# Nanobody design against a DUF1033 family protein

The target was a DUF1033 family protein from Bacilli.

Target sequence: MYEVIYMKADFEPWWMFEGWEEEVLSRQTFFDECHAMNFLEETLSNLRVKYKNESVKKNCFFAFWSENEKLSCEACSDDLQIYHGIILLFEGRPYSKWK

Starting nanobody, numbered sequentially: DVQLVESGGGLVQPGGSLRLSCAYSGSISNFDSTDWYRQAPGKERELVAGIRIGIFRPADSTNYADSVKGRFTISRDSAKNTVYLQMNSLKPEDTAVYYCNARYYGRGELYDYWGQGTQVTVSS

A model of the two together, with the target as the first chain:
């Protein structure tokens, strides 16, 4: 079972800090790899139009952001950057072609 | 430090049109959703129209109250940080104070912001 996860957090999705699941806003599930990949590509194409910054790790973690999208943090010296994260999961784990 | 300002209200005759604007400023410019509500004298505040930013799909998702469907159109201009409500074929029943409401989800929390409202009066 494949999942495309959308999350928003003050960290990039590849860190997967404890409790990261609480930052998830949407998910779409697929049984077929081709449908999951097509959906992912459509999602990424959309986000590339909406956000100027992108970083990718391991071809399954994607971070998008705008520099002016930040949240105030009273305990911090600076505002916190918000990232729009996309994660491709297979069987509940980050997707990998050779496992 | 987030502010929402409605504008575009006024007096209009039945059958007329108005375009309301909800402009937002501050540290958040990419709200997850923006809704228009209205409240007529002696009535409860009611949802009129909403727009949600498209993530999985390129098009933003929109919804409308049955009483305005086909007459009102909500749209978003991200370059201007503004959401619009185009109101056509206005009826006296549309008379109300219109409020915009913007919601932002971040750090596991919902941030909810309201404008002060703009009066729309439809009268012959």
């Amino acid at each position: 079972m494949y999942e495309v996860i959308y999350m928003k957090a003050d960290f990039e999705p590849w860190w997967m800090f404890e409790g990261w699941e609480e930052e998830v806003l949407s998910r779409q599930t697929f049984f077929d790899e081709c449908h999951a990949m097509n959906f992912l590509e459509e999602t990424l194409s959309n986000l590339r139009v909406k956000y100027k910054n992108e970083s990718v790790k391991k071809n399954c973690f994607f971070a998008f952001w705008s520099e002016n999208e930040k949240l105030s943090c009273e305990a911090c010296s600076d505002d916190l950057q918000i990232y729009h994260g996309i994660i491709l999961l297979f069987e509940g784990r980050p997707y990998s072609k050779w496992k | 430090d987030v502010q929402l300002v409605e504008s575009g209200g006024g007096l209009v005759q039945p059958g007329g049109s108005l375009r309301l604007s909800c402009a937002y400023s501050g540290s958040i410019s990419n709200f997850d959703s923006t809704d228009w509500y209205r409240q007529a004298p002696g009535k409860e505040r009611e949802l009129v129209a909403g727009i949600r930013i498209g993530i999985f799909r390129p098009a933003d998702s929109t919804n409308y109250a049955d009483s305005v469907k086909g007459r009102f159109t909500i749209s978003r201009d991200s370059a201007k940080n503004t959401v619009y409500l185009q109101m056509n074929s206005l009826k006296p029943e549309d008379t109300a104070v219109y409020y915009c409401n913007a919601r932002y989800y971040g750090r596991g929390e919902l941030y909810d912001y309201w404008g002060q409202g703009t009066q729309v009066t439809v009268s012959s």

Nothing here was measured; all structures and effects on binding were predicted.

## 1. G106V and G108R

For G106V with G108R in CDR3, the predicted binding verdict was strongly favorable. G106 had only grazed target L71, whereas valine packed against target K8, L71 and I82. At position 108, a backbone hydrogen bond to target E23 gave way to salt bridges with E22 and E23. Added nonpolar contact and complementary charge probably outweighed the packing that binder I28, Y104 and R107 lost on target L71, though neither substitution was tested alone. This candidate became the template.

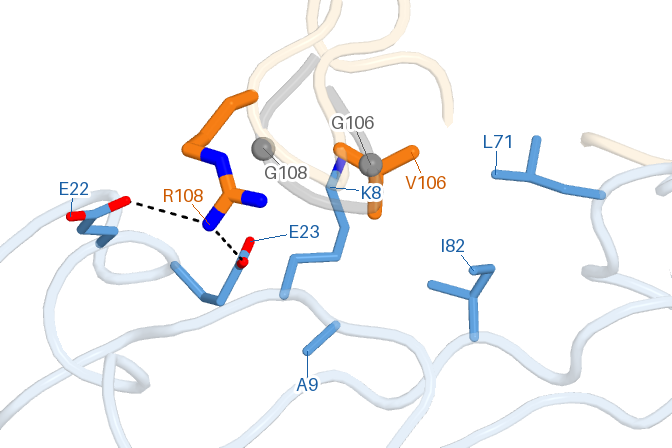
G106V and G108R by target K8, E22, E23, L71 and I82, with old side chains gray, new ones orange and target residues blue. Throughout, dashed lines are the polar contacts of just the one model drawn; the text counts only contacts that most of the models share.

## 2. P58T and R108F

Placed in the template, P58T and R108F seemed highly unfavorable to predicted binding. In CDR2, proline had brushed target N46 and K50, and threonine found no lasting contact. In CDR3, phenylalanine lay against target E22 but gave up both salt bridges, plausibly a poor trade on an acidic patch. Binder G54 and I55 also lost backbone hydrogen bonds, although N30 and I55 gained other contacts. The template was kept.

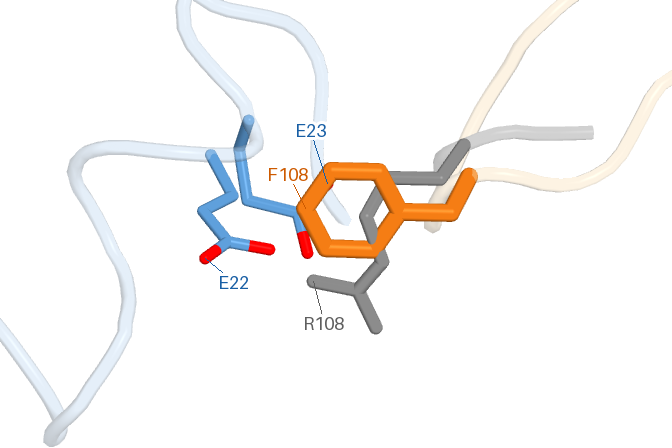
R108F beside target E22 and E23.

## 3. N30E and I55L

N30E with I55L was predicted to be a large setback. In CDR1, N30 had rested against target Y51; glutamate formed a salt bridge with target K50 but sat near the like-charged E69. In CDR2, leucine kept target Y6 and exchanged L47 for Y51, while binder positions 54, 55 and 57 lost their backbone hydrogen bonds to target N46. Charge repulsion or a shifted loop could have been responsible, and both substitutions were dropped.

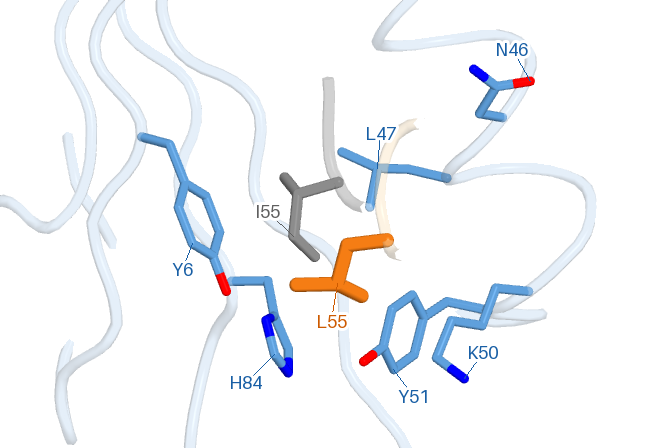
I55L among target Y6, N46, L47 and Y51.

## 4. Y105F

Y105F gave essentially no change in predicted binding. Like tyrosine, phenylalanine at this CDR3 position packed against target L25 and made a backbone hydrogen bond to target K8. Neither interaction needed the hydroxyl, which suggested that it contributed little. The template retained Y105.

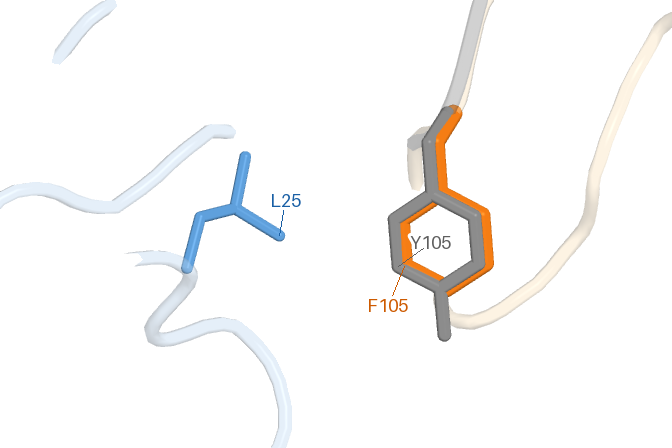
Y105F next to target L25.

## 5. Y104D and R108K

For Y104D with R108K in CDR3, the computed verdict was unfavorable. Y104 had packed against target K8 and E69 and hydrogen-bonded to the latter. Aspartate gained a salt bridge to K8 but removed the ring and put negative charge near E69. Lysine at 108 paired with target E22 alone, where arginine had also reached E23. Binder Y105 lost its backbone bond to target K8, while R107 gained one to target E23. Either substitution could have been costly, and neither was kept.

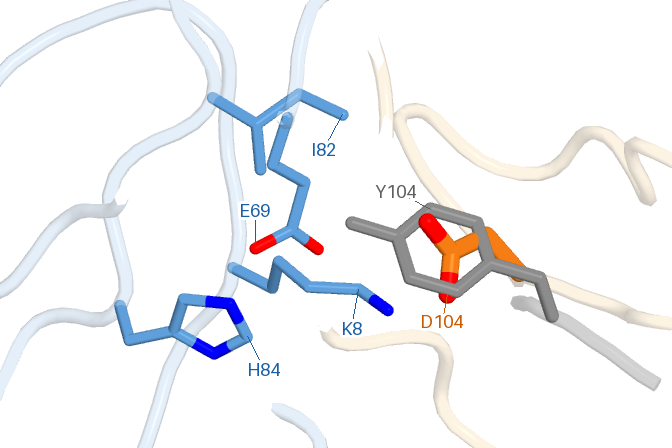
Y104D with target K8, E69, I82 and H84.

## 6. N30L and Y105I

In the template, N30L and Y105I appeared unfavorable to modelled binding. Position 30 left target Y51, packed against E69 and I82, and made backbone hydrogen bonds to K8 and E69. Isoleucine at 105 still touched target L25 but lost the backbone bond to K8. Binder Y104 also lost its contacts with target K8 and E69, so the new leucine may have displaced a useful residue. The template stood.

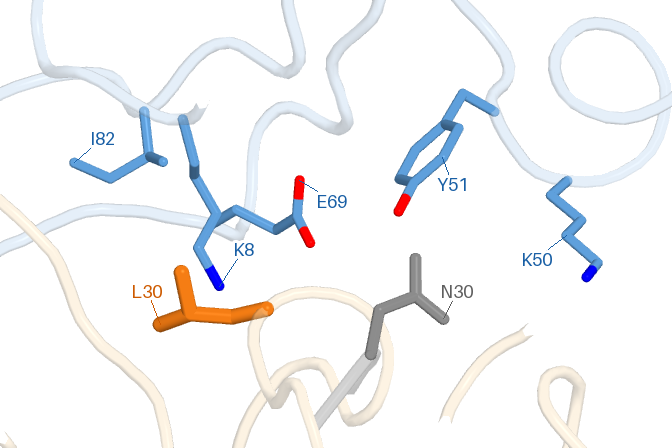
N30L near target K8, Y51, E69 and I82.

## 7. G54E and F56W

G54E with F56W in CDR2 was likely an improvement, by prediction. F56 had packed against target Y6, S26, R27, F39 and T43. Tryptophan kept these, reached target V4, Q28 and I86, and hydrogen-bonded to S26. Its larger ring, which carries an NH donor, plausibly suited this partly hydrophobic surface between strands and helix, although it was not tested alone.

E54 kept only the backbone bond to target K50. Binder positions 54, 55 and 57 lost backbone bonds to target N46, R57 gained one to target K50, and framework R76 no longer sat close to that lysine's like charge. This candidate became the template.

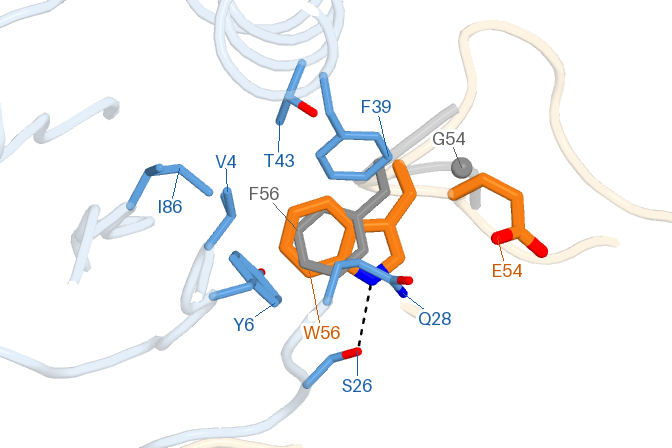
F56W and G54E with target V4, Y6, S26, Q28, F39, T43 and I86.

## 8. P58A

P58A left predicted binding about where it was. Proline had packed against target N46, while alanine only skimmed N46 and K50. Neither that packing nor the rigid proline ring seemed important here. The template kept P58.

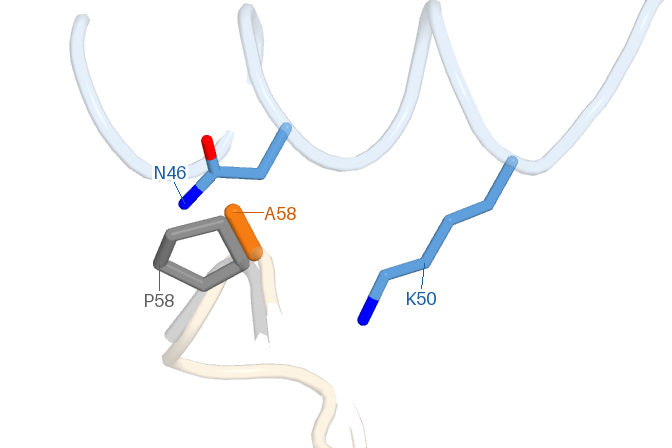
P58A beside target N46 and K50.

## 9. I55V and Y111M

For I55V with Y111M, the predicted verdict was neutral. Valine, branched like isoleucine but smaller, preserved the CDR2 packing against target Y6 and L47. In CDR3, methionine took over tyrosine's contact with target L71, which apparently did not require a ring. Binder N30 lost a hydrogen bond to target E69 at no evident net cost. The template was unchanged.

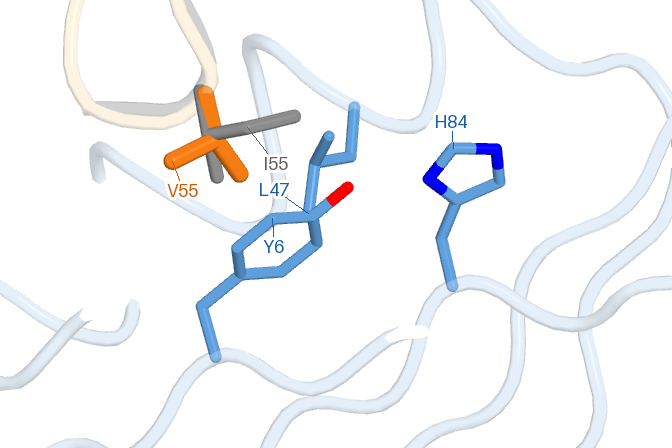
I55V with target Y6, L47 and H84.

## 10. I28L and Y104W

Added to the template, I28L and Y104W seemed inconsequential for computed binding. In CDR1, I28 had hardly met the target, whereas leucine rested against target E69. Tryptophan at 104 kept the hydrogen bond and packing with E69, and traded target K8 for L71 and I82. Binder N30 and R107 gained packing, but V106 lost target L71 and S27 lost a hydrogen bond to target K70. Gains and losses may have cancelled, and the pair was not adopted.

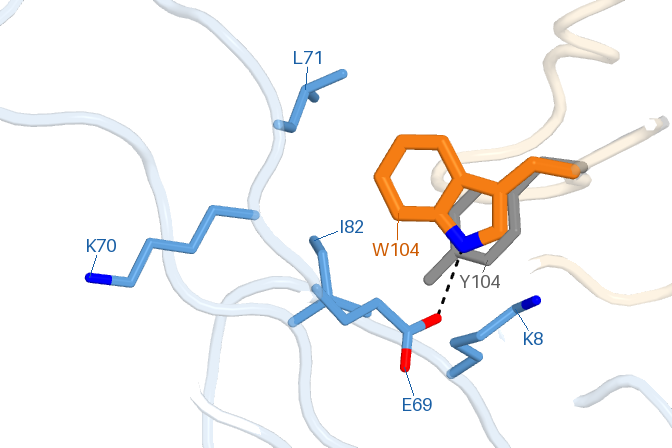
Y104W among target K8, E69, L71 and I82.

## 11. W56F and R107G

W56F with R107G was a large predicted setback. Phenylalanine retained most of the packing at 56 and added target I5, but lost I86 and the hydrogen bond to S26. In CDR3, glycine replaced the salt bridge to target D10 with a backbone bond to K8. Binder S27, E54 and R57 also lost backbone bonds, despite new contacts from I28, N30 and V106. Shrinking both side chains may have loosened the fit, but their shares could not be separated. The template stayed.

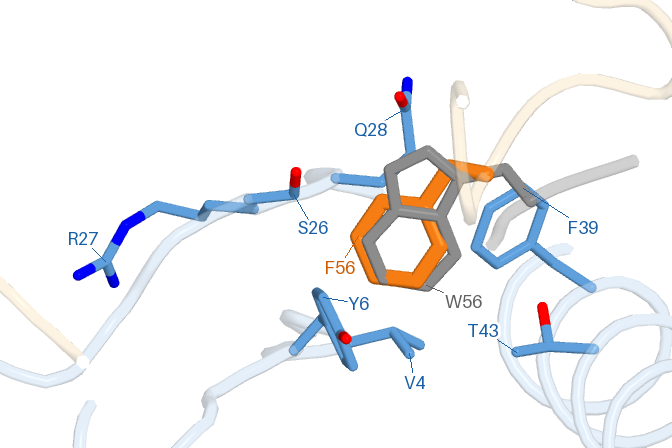
W56F by target V4, Y6, S26, F39 and T43.

## 12. I55V and Y111H

I55V with Y111H brought no appreciable change in expected binding. Valine again packed against target Y6 and L47, and histidine covered target L71 as tyrosine had. Both binder positions appeared tolerant when that packing survived. Neither substitution was carried forward.

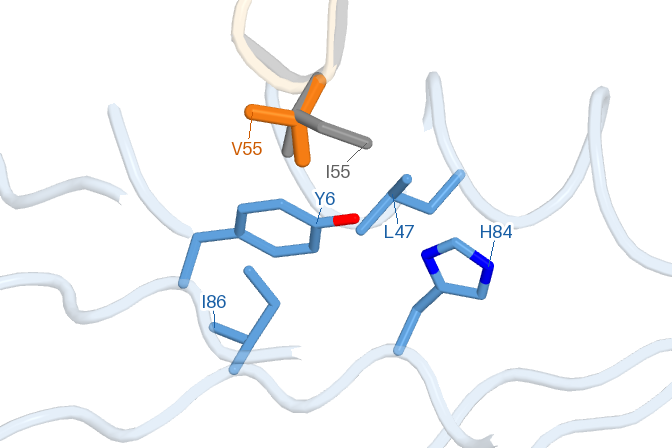
I55V near target Y6, L47, H84 and I86.

## 13. E54D and I55W

For E54D with I55W, the modelled verdict was strongly unfavorable. Aspartate kept the backbone bond to target K50. Tryptophan at 55, however, left target Y6 and L47 for K50, Y51 and H84, and neighboring binder W56 lost target I86 and its hydrogen bond to S26. The ring was probably too bulky for isoleucine's place, though E54D could have contributed. The template was retained.

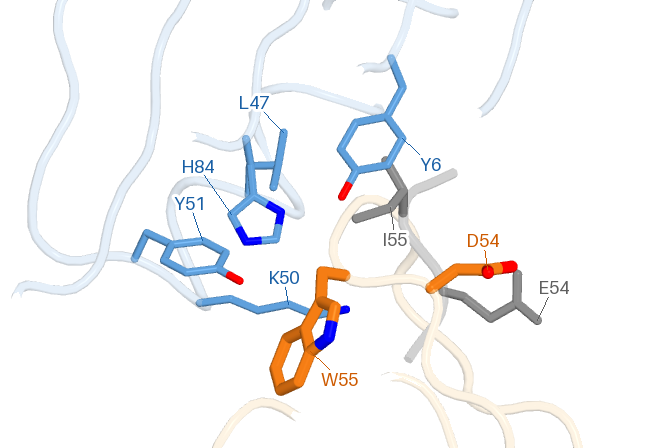
I55W and E54D with target Y6, L47, K50, Y51 and H84.

## 14. V106I and R107L

In the template, V106I and R107L appeared to matter little for predicted binding. Isoleucine kept valine's contacts with target K8, L71 and I82 and added A9. Leucine exchanged the salt bridge to target D10 for packing against A9 and D10. That bridge therefore seemed replaceable, at least alongside extra nonpolar contact. The template did not change.

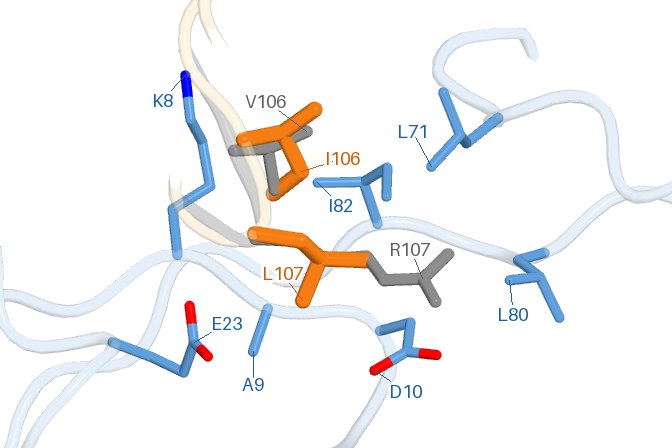
V106I and R107L by target K8, A9, D10, L71 and I82.

## 15. P58Y and Y111L

P58Y with Y111L was computed to be a major setback. Tyrosine lost proline's packing against target N46 and made only glancing contact with that helix, while leucine at 111 scarcely reached target L71. Binder W56 also lost target R27, and binder V106 lost target I82. Poorer packing in both loops was a plausible cause, and the candidate was set aside.

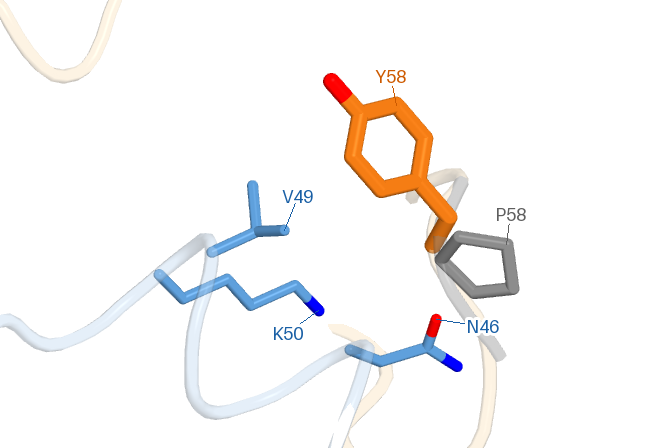
P58Y beside target N46, V49 and K50.

## 16. S29T

S29T in CDR1 made a better predicted binder. Serine had hydrogen-bonded to target N68. Threonine kept that bond and added both packing and a backbone-to-backbone hydrogen bond with the same residue, while binder N30 gained packing against target E69. The extra methyl group probably helped seat CDR1 against this target loop. This candidate became the template.

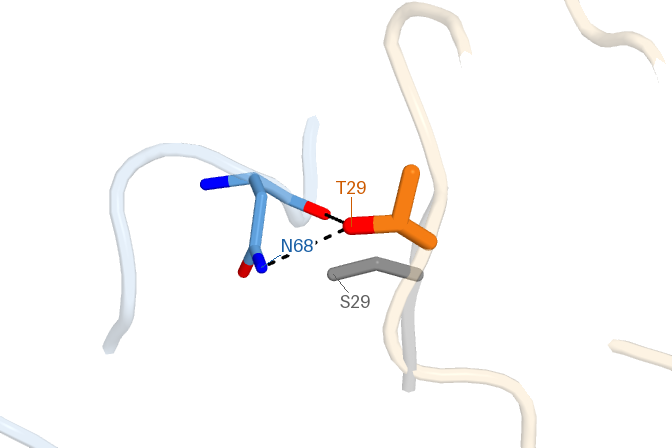
S29T next to target N68.

## Final design and target preferences

Candidate 16 was the best overall, carrying S29T, G54E, F56W, G106V and G108R. It was predicted to bind far better than the starting nanobody, with a confidently modelled interface.

Final sequence: DVQLVESGGGLVQPGGSLRLSCAYSGSITNFDSTDWYRQAPGKERELVAGIRIEIWRPADSTNYADSVKGRFTISRDSAKNTVYLQMNSLKPEDTAVYYCNARYYVRRELYDYWGQGTQVTVSS

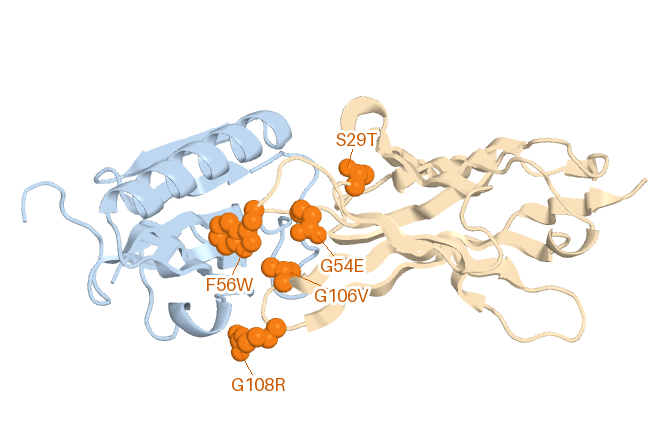
The final complex, with the target pale blue, the binder pale orange and side chains that differ from the start as orange spheres.

In CDR1, the predictions favored threonine at 29 against target N68, the only gain traced to a single substitution. In CDR2, they favored tryptophan at 56, introduced with E54, against the surface around target Y6, F39 and I86, and a compact branched residue, isoleucine or valine, at 55. In CDR3, they favored aromatics at 104 and 105, valine or isoleucine at 106 against target K8, L71 and I82, and arginine at 108 facing target E22 and E23. Alanine at 58, leucine at 107 and methionine or histidine at 111 were tolerated.

The warnings were less certain, because every predicted loss came from paired substitutions. The predictions argued against acidic residues at 30 or 104 near target E69, leucine at 30 or 111, leucine or tryptophan at 55, threonine or tyrosine at 58, isoleucine at 105, glycine at 107, and giving up W56 or R108.